# Reshaping an antibody Fv against the BTB domain of mouse BTBD9

The surface this antibody covers is mostly helical, with aromatic and aliphatic side chains at its centre and a loop carrying an aspartate along one edge. It belongs to the BTB domain of mouse BTB/POZ domain-containing protein 9. All structures and outcomes here are computed, with each design judged at its predicted interface and nothing measured.

Target: GDVTFVVEKKHFPAHRVILAARCQYFRALLYGGMRESQPEAEIPLQDTTAEAFTMLLRYIYTGRATLTD

Starting Fv: VH: EVKLEESGGGLVQAGGSMKLSCVASGFTFSDYAMNWVRQSPEKGLEWVAEIRNKANNYATHYAESVKGRFSISRDDSRSTVYLQMNNLRAEDTGIYYCTRTMGFLPRTFLYWGQGTSVTVSS VL: DIVLTQSPASLAVSPGQRATISCRPSESLIGDNIDYLNWFQQKPGQPPKLLIYAPFLLASGVPARFTGSGSGTDFSLNIHPMEEDDIAMYFCQQGSKGPVTFGGGTKLEIK

Modelled complex:
Amino acid sequence: GDVTFVVEKKHFPAHRVILAARCQYFRALLYGGMRESQPEAEIPLQDTTAEAFTMLLRYIYTGRATLTD
Amino acid sequence: EVKLEESGGGLVQAGGSMKLSCVASGFTFSDYAMNWVRQSPEKGLEWVAEIRNKANNYATHYAESVKGRFSISRDDSRSTVYLQMNNLRAEDTGIYYCTRTMGFLPRTFLYWGQGTSVTVSS
Amino acid sequence: DIVLTQSPASLAVSPGQRATISCRPSESLIGDNIDYLNWFQQKPGQPPKLLIYAPFLLASGVPARFTGSGSGTDFSLNIHPMEEDDIAMYFCQQGSKGPVTFGGGTKLEIK
Repeated sequence: GDVTFVVEKKHFPAHRVILAARCQYFRALLYGGMRESQPEAEIPLQDTTAEAFTMLLRYIYTGRATLTD
Repeated sequence: EVKLEESGGGLVQAGGSMKLSCVASGFTFSDYAMNWVRQSPEKGLEWVAEIRNKANNYATHYAESVKGRFSISRDDSRSTVYLQMNNLRAEDTGIYYCTRTMGFLPRTFLYWGQGTSVTVSS
Repeated sequence: DIVLTQSPASLAVSPGQRATISCRPSESLIGDNIDYLNWFQQKPGQPPKLLIYAPFLLASGVPARFTGSGSGTDFSLNIHPMEEDDIAMYFCQQGSKGPVTFGGGTKLEIK
């Protein structure tokens, strides 16, 4: 990946193009000219849990909210 | 620990003015948009105003019902957001909450203060 | 403005059973791949507390017996198993389109 999120001290590598294509918030964050738009940025997120963020990334990448059942 | 403490509410006559304050702690205040949301038995929960952070030029937005009468402002050096309320009406009566959104998703009100009560008498 | 219609207005559920609360926006929230539909719990004398956001993600410290689901024009909050601590008002809220709006609330009680 070309960006890494840090949630509860865990690292979540991801792809700017996929996030930006599927979420307007990430498009603004990653391509809006802020420090988060720099190559190889590490972006700390403090308002969520590692478990919730895993589910969010899975949903953005696959379109599935959960794999239970 | 994130904490939001509202103050400045009370009883005011219709047509009067009142200024609410909300002191924030436990996070980097200047990085976050701040909002006011009010609650009454008649109208339920109602978003009132937003002020964005410095990076977004402190842009402000208001509910149509308060536009022109209310003014939101902030002082990042004091970690405080304000709501100046002018030409108050009975329908402005309610509990006013200061809220902070999540830093990575829009309009998701994560932290709330305990609220300050505003009563507008005629 | 988007009107959020919650149903039922009041619900009584026995402990251990399932409670289901519906939130229906007046128009589809689809516009991003994420519907910004959130759920709040409010107990008497307290501010609202965020439970579920976007619209299936669990807020920190909220028990896993709370689940959110739905998309577009039909969203649900599920509580299973129901516990006495869950007696409260529940509100949905949207942040996807236009000004932020809230549902009218659902009162959840023990049967």

Numbering runs sequentially along each chain. Binder residues are marked heavy or light, and the others belong to the target.

At the outset, heavy F104 in CDR-H3 lies among Y25, L45, D47, T48 and L56, while heavy R100 forms a salt bridge with D47. CDR-L1 covers R22 to Q24 and reaches Y59, and CDR-L2 rests on the helix bearing A52, M55 and L56. Each step is compared with the parent sequence, meaning the best design so far.

## Heavy F104->Q + light L58->V

When heavy F104->Q + light L58->V enters the parent sequence, predicted binding weakens. The variant cannot be placed reliably, so its contacts are unknown. Light L58 only grazes A52, whereas heavy F104 sits in a largely hydrophobic patch. A polar amide there is the likelier problem, though the swaps are not separated.

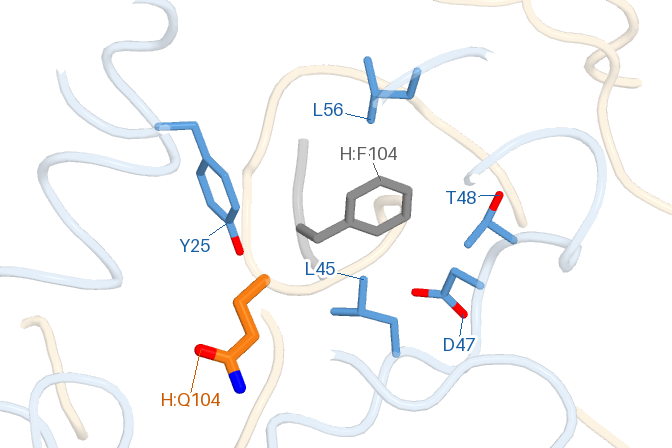
Heavy F104->Q, laid onto the parent's pose near target Y25, L45 and L56, with the old side chain gray, the new one orange and target residues blue. Each close-up shows one of several predicted models, with close polar atoms joined by dashes; some don't hold up in repeat predictions, and the text doesn't count them.

## Heavy M102->N + light Y53->K

The binder with heavy M102->N + light Y53->K is predicted to be far weaker, and has no dependable pose. In the parent, heavy M102 leans on D47 and the framework residue light Y53 hydrogen-bonds to T48. Both swaps disturb the grip on this target loop, and either could be responsible.

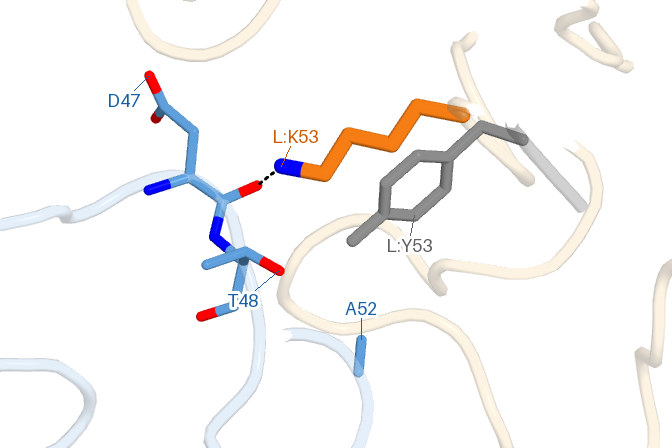
Light Y53->K beside target D47, T48 and A52.

## Heavy F104->L + light N33->D

For the heavy F104->L + light N33->D variant, computed affinity declines, and the docking is uncertain. Leucine stays hydrophobic but is branched and shorter than phenylalanine. Aspartate adds a charge where light N33 touches R22 and makes a backbone hydrogen bond to Y59. The nearby arginine might seem inviting, but the pair brings no benefit.

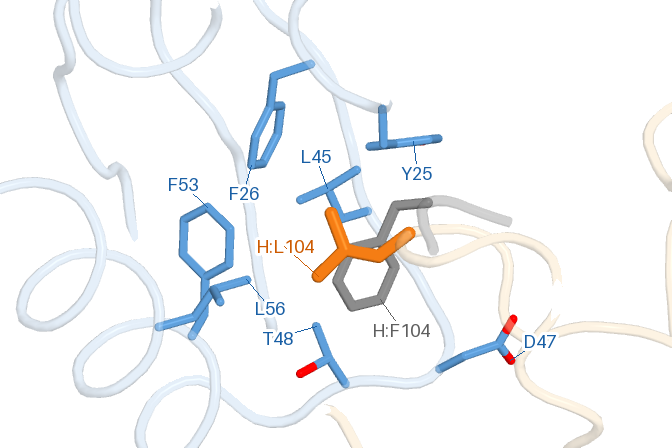
Heavy F104->L among target Y25, F26, L45, F53 and L56.

## Light G31->S + light L58->R

With light G31->S + light L58->R, predicted binding goes up. Where leucine merely brushed A52, light R58 reaches E51 and forms a salt bridge. Position 31 has no steady contact before or after, and light I34 loses its packing on C23 and I60. The new charge pair is the plausible source of the gain, although serine may help indirectly. Both swaps are carried forward.

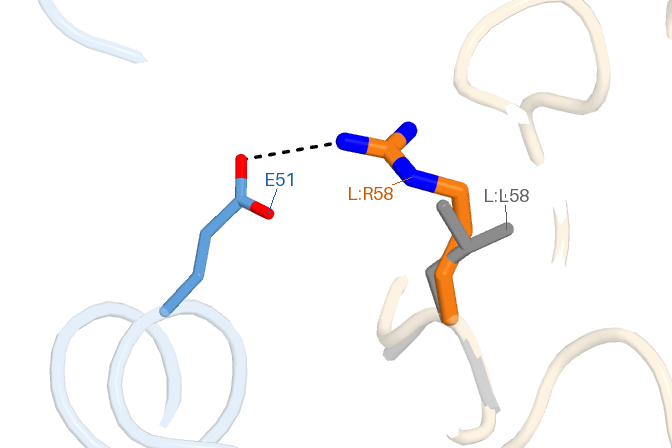
Light L58->R with target E51.

## Heavy M102->K + heavy G103->N

The verdict on heavy M102->K + heavy G103->N is much poorer predicted binding. No trustworthy pose emerges. Lysine might be expected to suit D47, but heavy R100 already pairs with it. Heavy G103 hydrogen-bonds to D47 through its backbone, and a side chain could crowd that close approach.

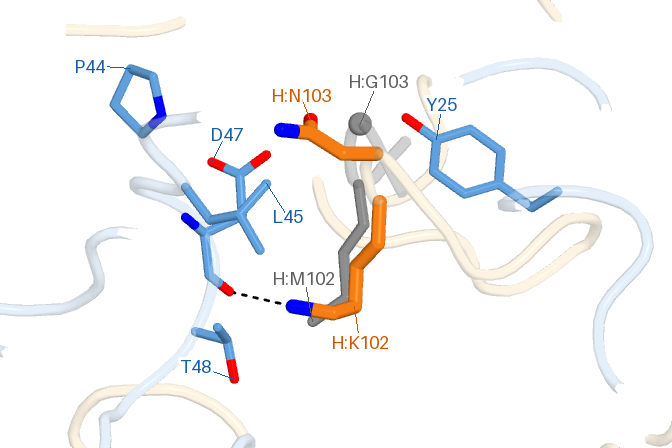
Heavy M102->K and heavy G103->N near target Y25, L45, D47 and T48.

## Light D35->N

Introducing light D35->N leaves predicted binding essentially unchanged. The aspartate has no steady target contact, and the asparagine only skims Y59, while light I34 regains C23. Charge at this peripheral CDR-L1 position seems to matter little, and the parent stays.

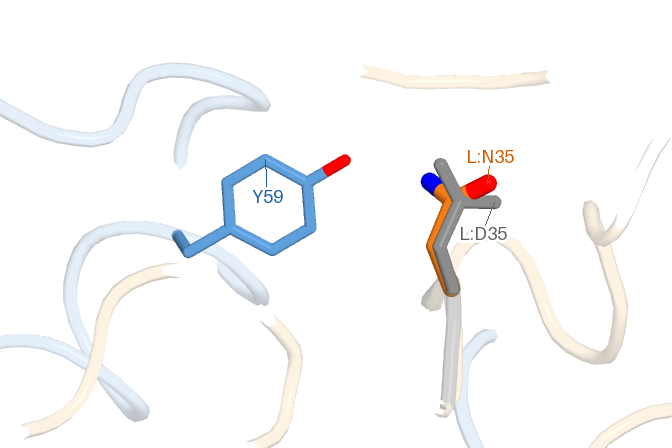
Light D35->N beside target Y59.

## Light Y53->I + light F56->Y

The Fv carrying light Y53->I + light F56->Y is a far weaker binder in the prediction, without a settled pose. Isoleucine cannot supply the tyrosine's hydrogen bond to T48. Light F56 packs against M55, Y59 and A65, where an added hydroxyl may be awkward to accommodate. Their shares of the loss cannot be told apart.

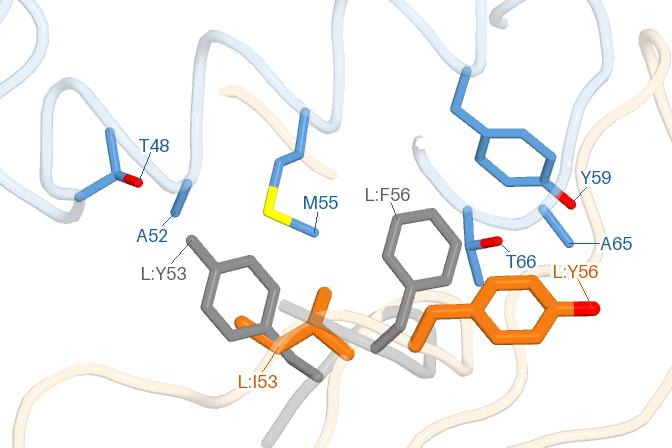
Light Y53->I and light F56->Y with target T48, M55, Y59 and A65.

## Light D32->N + light Y36->F

For light D32->N + light Y36->F, modelled affinity falls, and the binding mode is unresolved. Light D32 lies against C23 and Q24 and hydrogen-bonds to the Q24 backbone, a bond that a neutral amide may make less well. Light Y36 hardly reaches C23, but its hydroxyl could help support the loop.

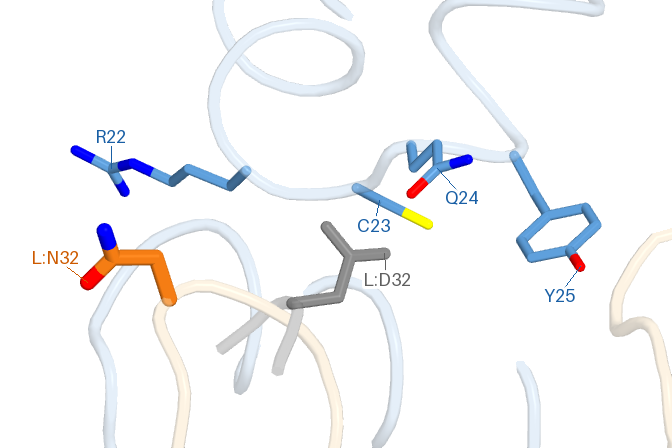
Light D32->N, laid onto the parent's pose beside target R22, C23, Q24 and Y25.

## Light N33->V + light P55->M

With light N33->V + light P55->M, predicted binding rises sharply. Light N33 offered only a backbone hydrogen bond to Y59, whereas valine packs against R22, C23 and Y59. Light P55 had no steady contact, and methionine now rests on Y59 too.

CDR-H3 also adjusts: heavy F104 gives up D47 but reaches F26 and F53, and heavy L105 meets Y25. Better nonpolar cover around Y59 and a deeper seat for the phenylalanine probably explain the gain, which belongs to the pair. This becomes the parent sequence.

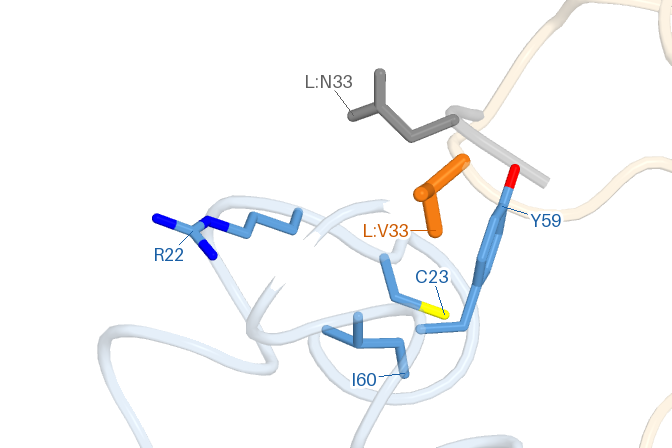
Light N33->V among target R22, C23, Y59 and I60.

## Heavy L105->W

The upshot of heavy L105->W is poorer predicted binding. Tryptophan keeps the leucine's contact with Y25 and adds C23 and L56. Heavy F104 gains a backbone hydrogen bond to Y25 and light I34 picks up Y59 and I60, while light V33 loses C23. These contacts do not readily explain the decline, though the bulky ring may crowd the junction between the chains. Leucine stays.

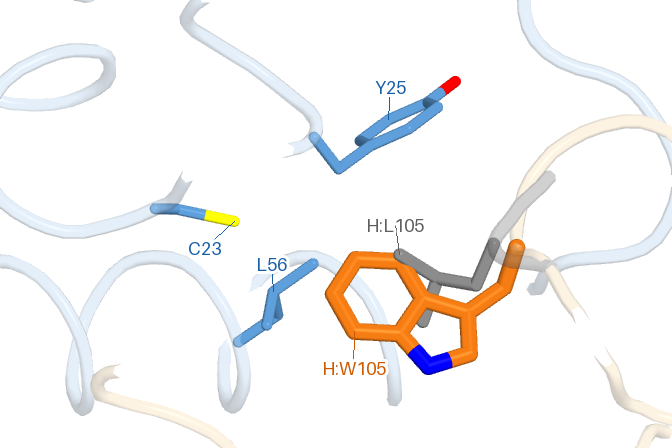
Heavy L105->W with target C23, Y25 and L56.

## Heavy M102->R + light L57->I

When heavy M102->R + light L57->I is introduced, computed binding is greatly weakened. Locally little looks amiss: arginine still packs on D47 and hydrogen-bonds to its backbone, and isoleucine keeps A52, M55 and L56.

Elsewhere, CDR-L1 gains contacts with R22 and a salt bridge from light D32 to R27, but light V33 loses C23 and the bridge from light R58 to E51 breaks. That suggests a shifted pose whose new contacts fail to repay the old ones.

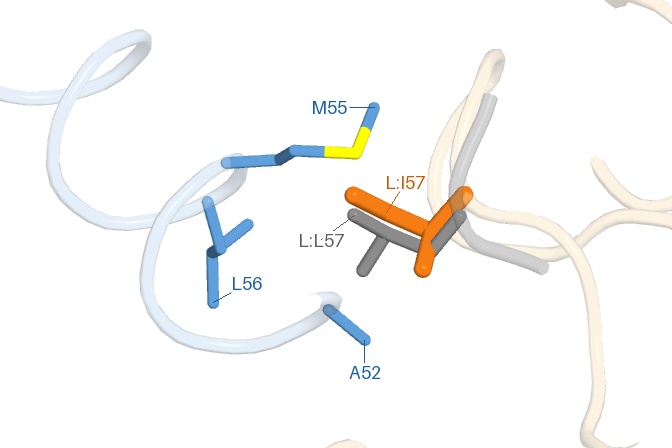
Light L57->I against target A52, M55 and L56.

## Light Y53->T

The binder with light Y53->T is predicted to be weaker than its parent. Threonine has a hydroxyl but is apparently too short to reach T48, and makes no steady contact. Heavy L105 also leaves Y25, although heavy F104 gains a backbone hydrogen bond there. This lone swap shows that the tyrosine matters in the model, consistent with the losses in the pairs containing lysine and isoleucine.

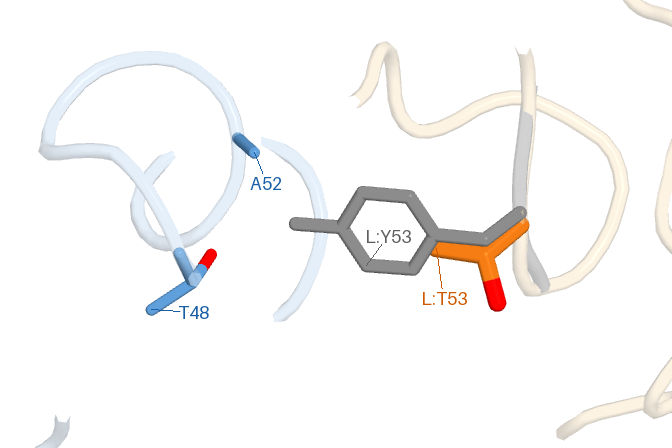
Light Y53->T near target T48 and A52.

## Heavy G103->P + light R58->Y

For the heavy G103->P + light R58->Y variant, expected affinity drops steeply, and no convincing complex is found. Proline lacks an amide hydrogen and restricts the backbone just where heavy G103 bonds to D47. Tyrosine cannot replace the salt bridge to E51. Either loss could be costly.

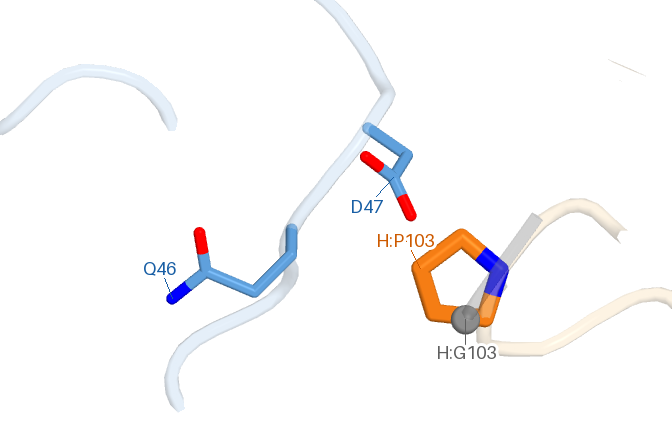
Heavy G103->P, laid onto the parent's pose beside target Q46 and D47.

## Heavy P106->G

With heavy P106->G, predicted binding goes up. The proline only brushes Y25 and glycine makes no steady contact, so the effect looks indirect. Heavy F104 regains D47 and heavy L105 extends to L56, while heavy M102 comes away from D47. A freer backbone presumably lets the tip of CDR-H3 settle better. The glycine is carried forward.

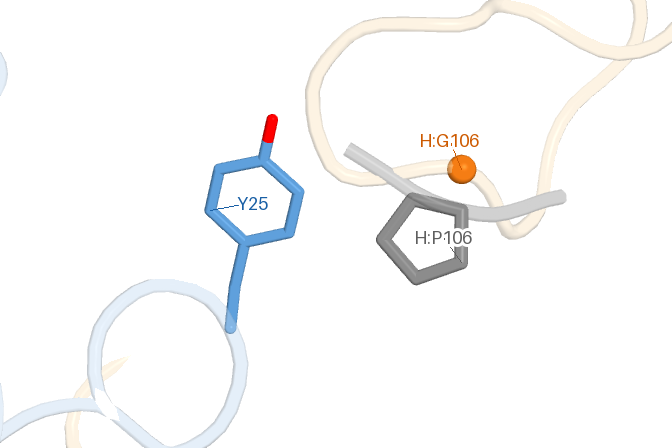
Heavy P106->G near target Y25.

## Light S60->A

The result for light S60->A is no real change in predicted binding. Serine and alanine both just graze T49, so the hydroxyl appears dispensable at this edge of CDR-L2. The parent is retained.

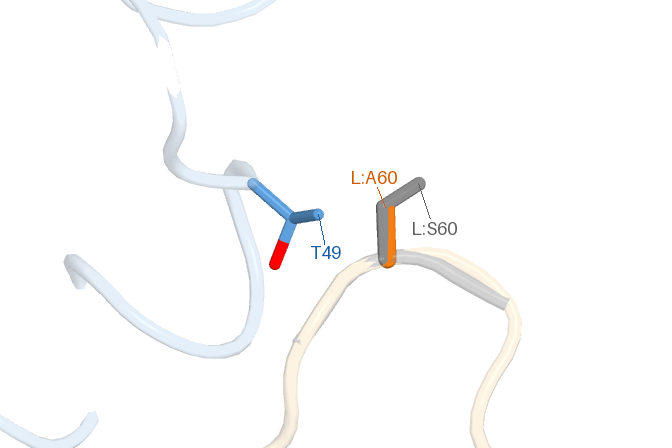
Light S60->A beside target T49.

## Heavy F104->M

Putting heavy F104->M into the parent leaves modelled binding about the same. Methionine keeps Y25, L45, T48 and L56 but lets go of F26, D47 and F53, and light V33 loses its backbone hydrogen bond to Y59. A long, flexible hydrophobic side chain can apparently stand in for the ring. Glutamine and leucine may lack the character or the reach, but were tried only in pairs and on an earlier parent. Phenylalanine stays.

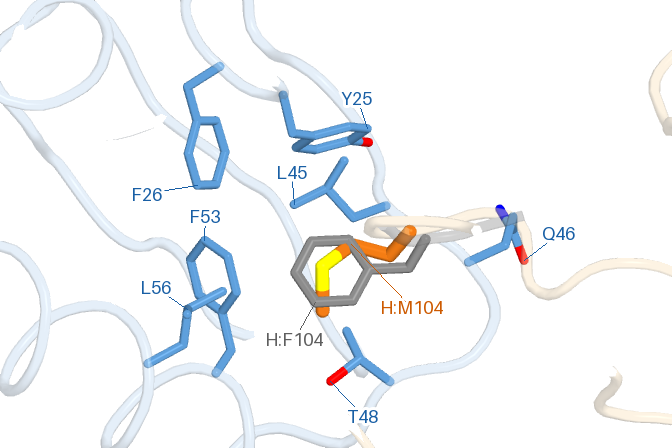
Heavy F104->M among target Y25, F26, L45, T48, F53 and L56.

## The resulting design

The best design carries heavy P106->G + light G31->S + light N33->V + light P55->M + light L58->R. It is predicted to bind far better than the starting Fv, with a confidently modelled interface.

Final Fv: VH: EVKLEESGGGLVQAGGSMKLSCVASGFTFSDYAMNWVRQSPEKGLEWVAEIRNKANNYATHYAESVKGRFSISRDDSRSTVYLQMNNLRAEDTGIYYCTRTMGFLGRTFLYWGQGTSVTVSS VL: DIVLTQSPASLAVSPGQRATISCRPSESLISDVIDYLNWFQQKPGQPPKLLIYAMFLRASGVPARFTGSGSGTDFSLNIHPMEEDDIAMYFCQQGSKGPVTFGGGTKLEIK

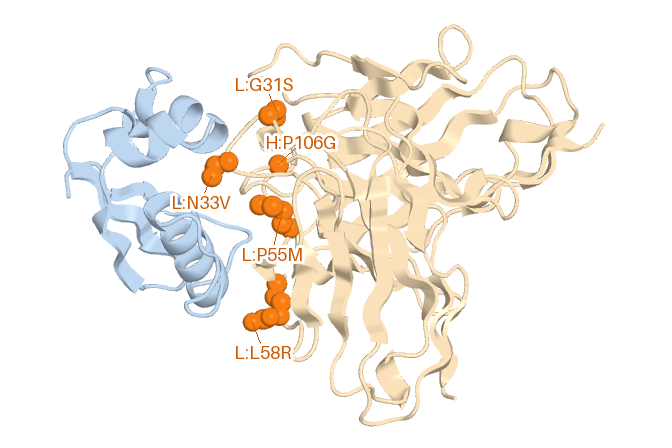
The whole final complex, with the target pale blue, the binder pale orange and side chains that differ from the start as orange spheres.

## What this target wants

The predictions favor a large hydrophobic side chain, phenylalanine or methionine, at heavy 104 in the patch around Y25, L45 and L56. Leucine suits heavy 105, and glycine at heavy 106 seems to help both settle. On the light chain, they favor nonpolar cover from V33, M55 and F56 around Y59, with L57 on the A52 to L56 helix.

Polar anchors line the rim. The favored design keeps heavy R100 and the heavy G103 backbone on D47, light Y53 on T48, light D32 on the Q24 backbone and light R58 on E51. Light 35 and 60 tolerate the conservative swaps tried.

The predictions argue against shortening light Y53 or putting tryptophan at heavy 105. Replacing heavy G103, or making heavy 102 polar or basic, also looks risky, though that evidence comes only from paired swaps. Added contacts alone are a poor guide, since they can accompany weaker predicted binding.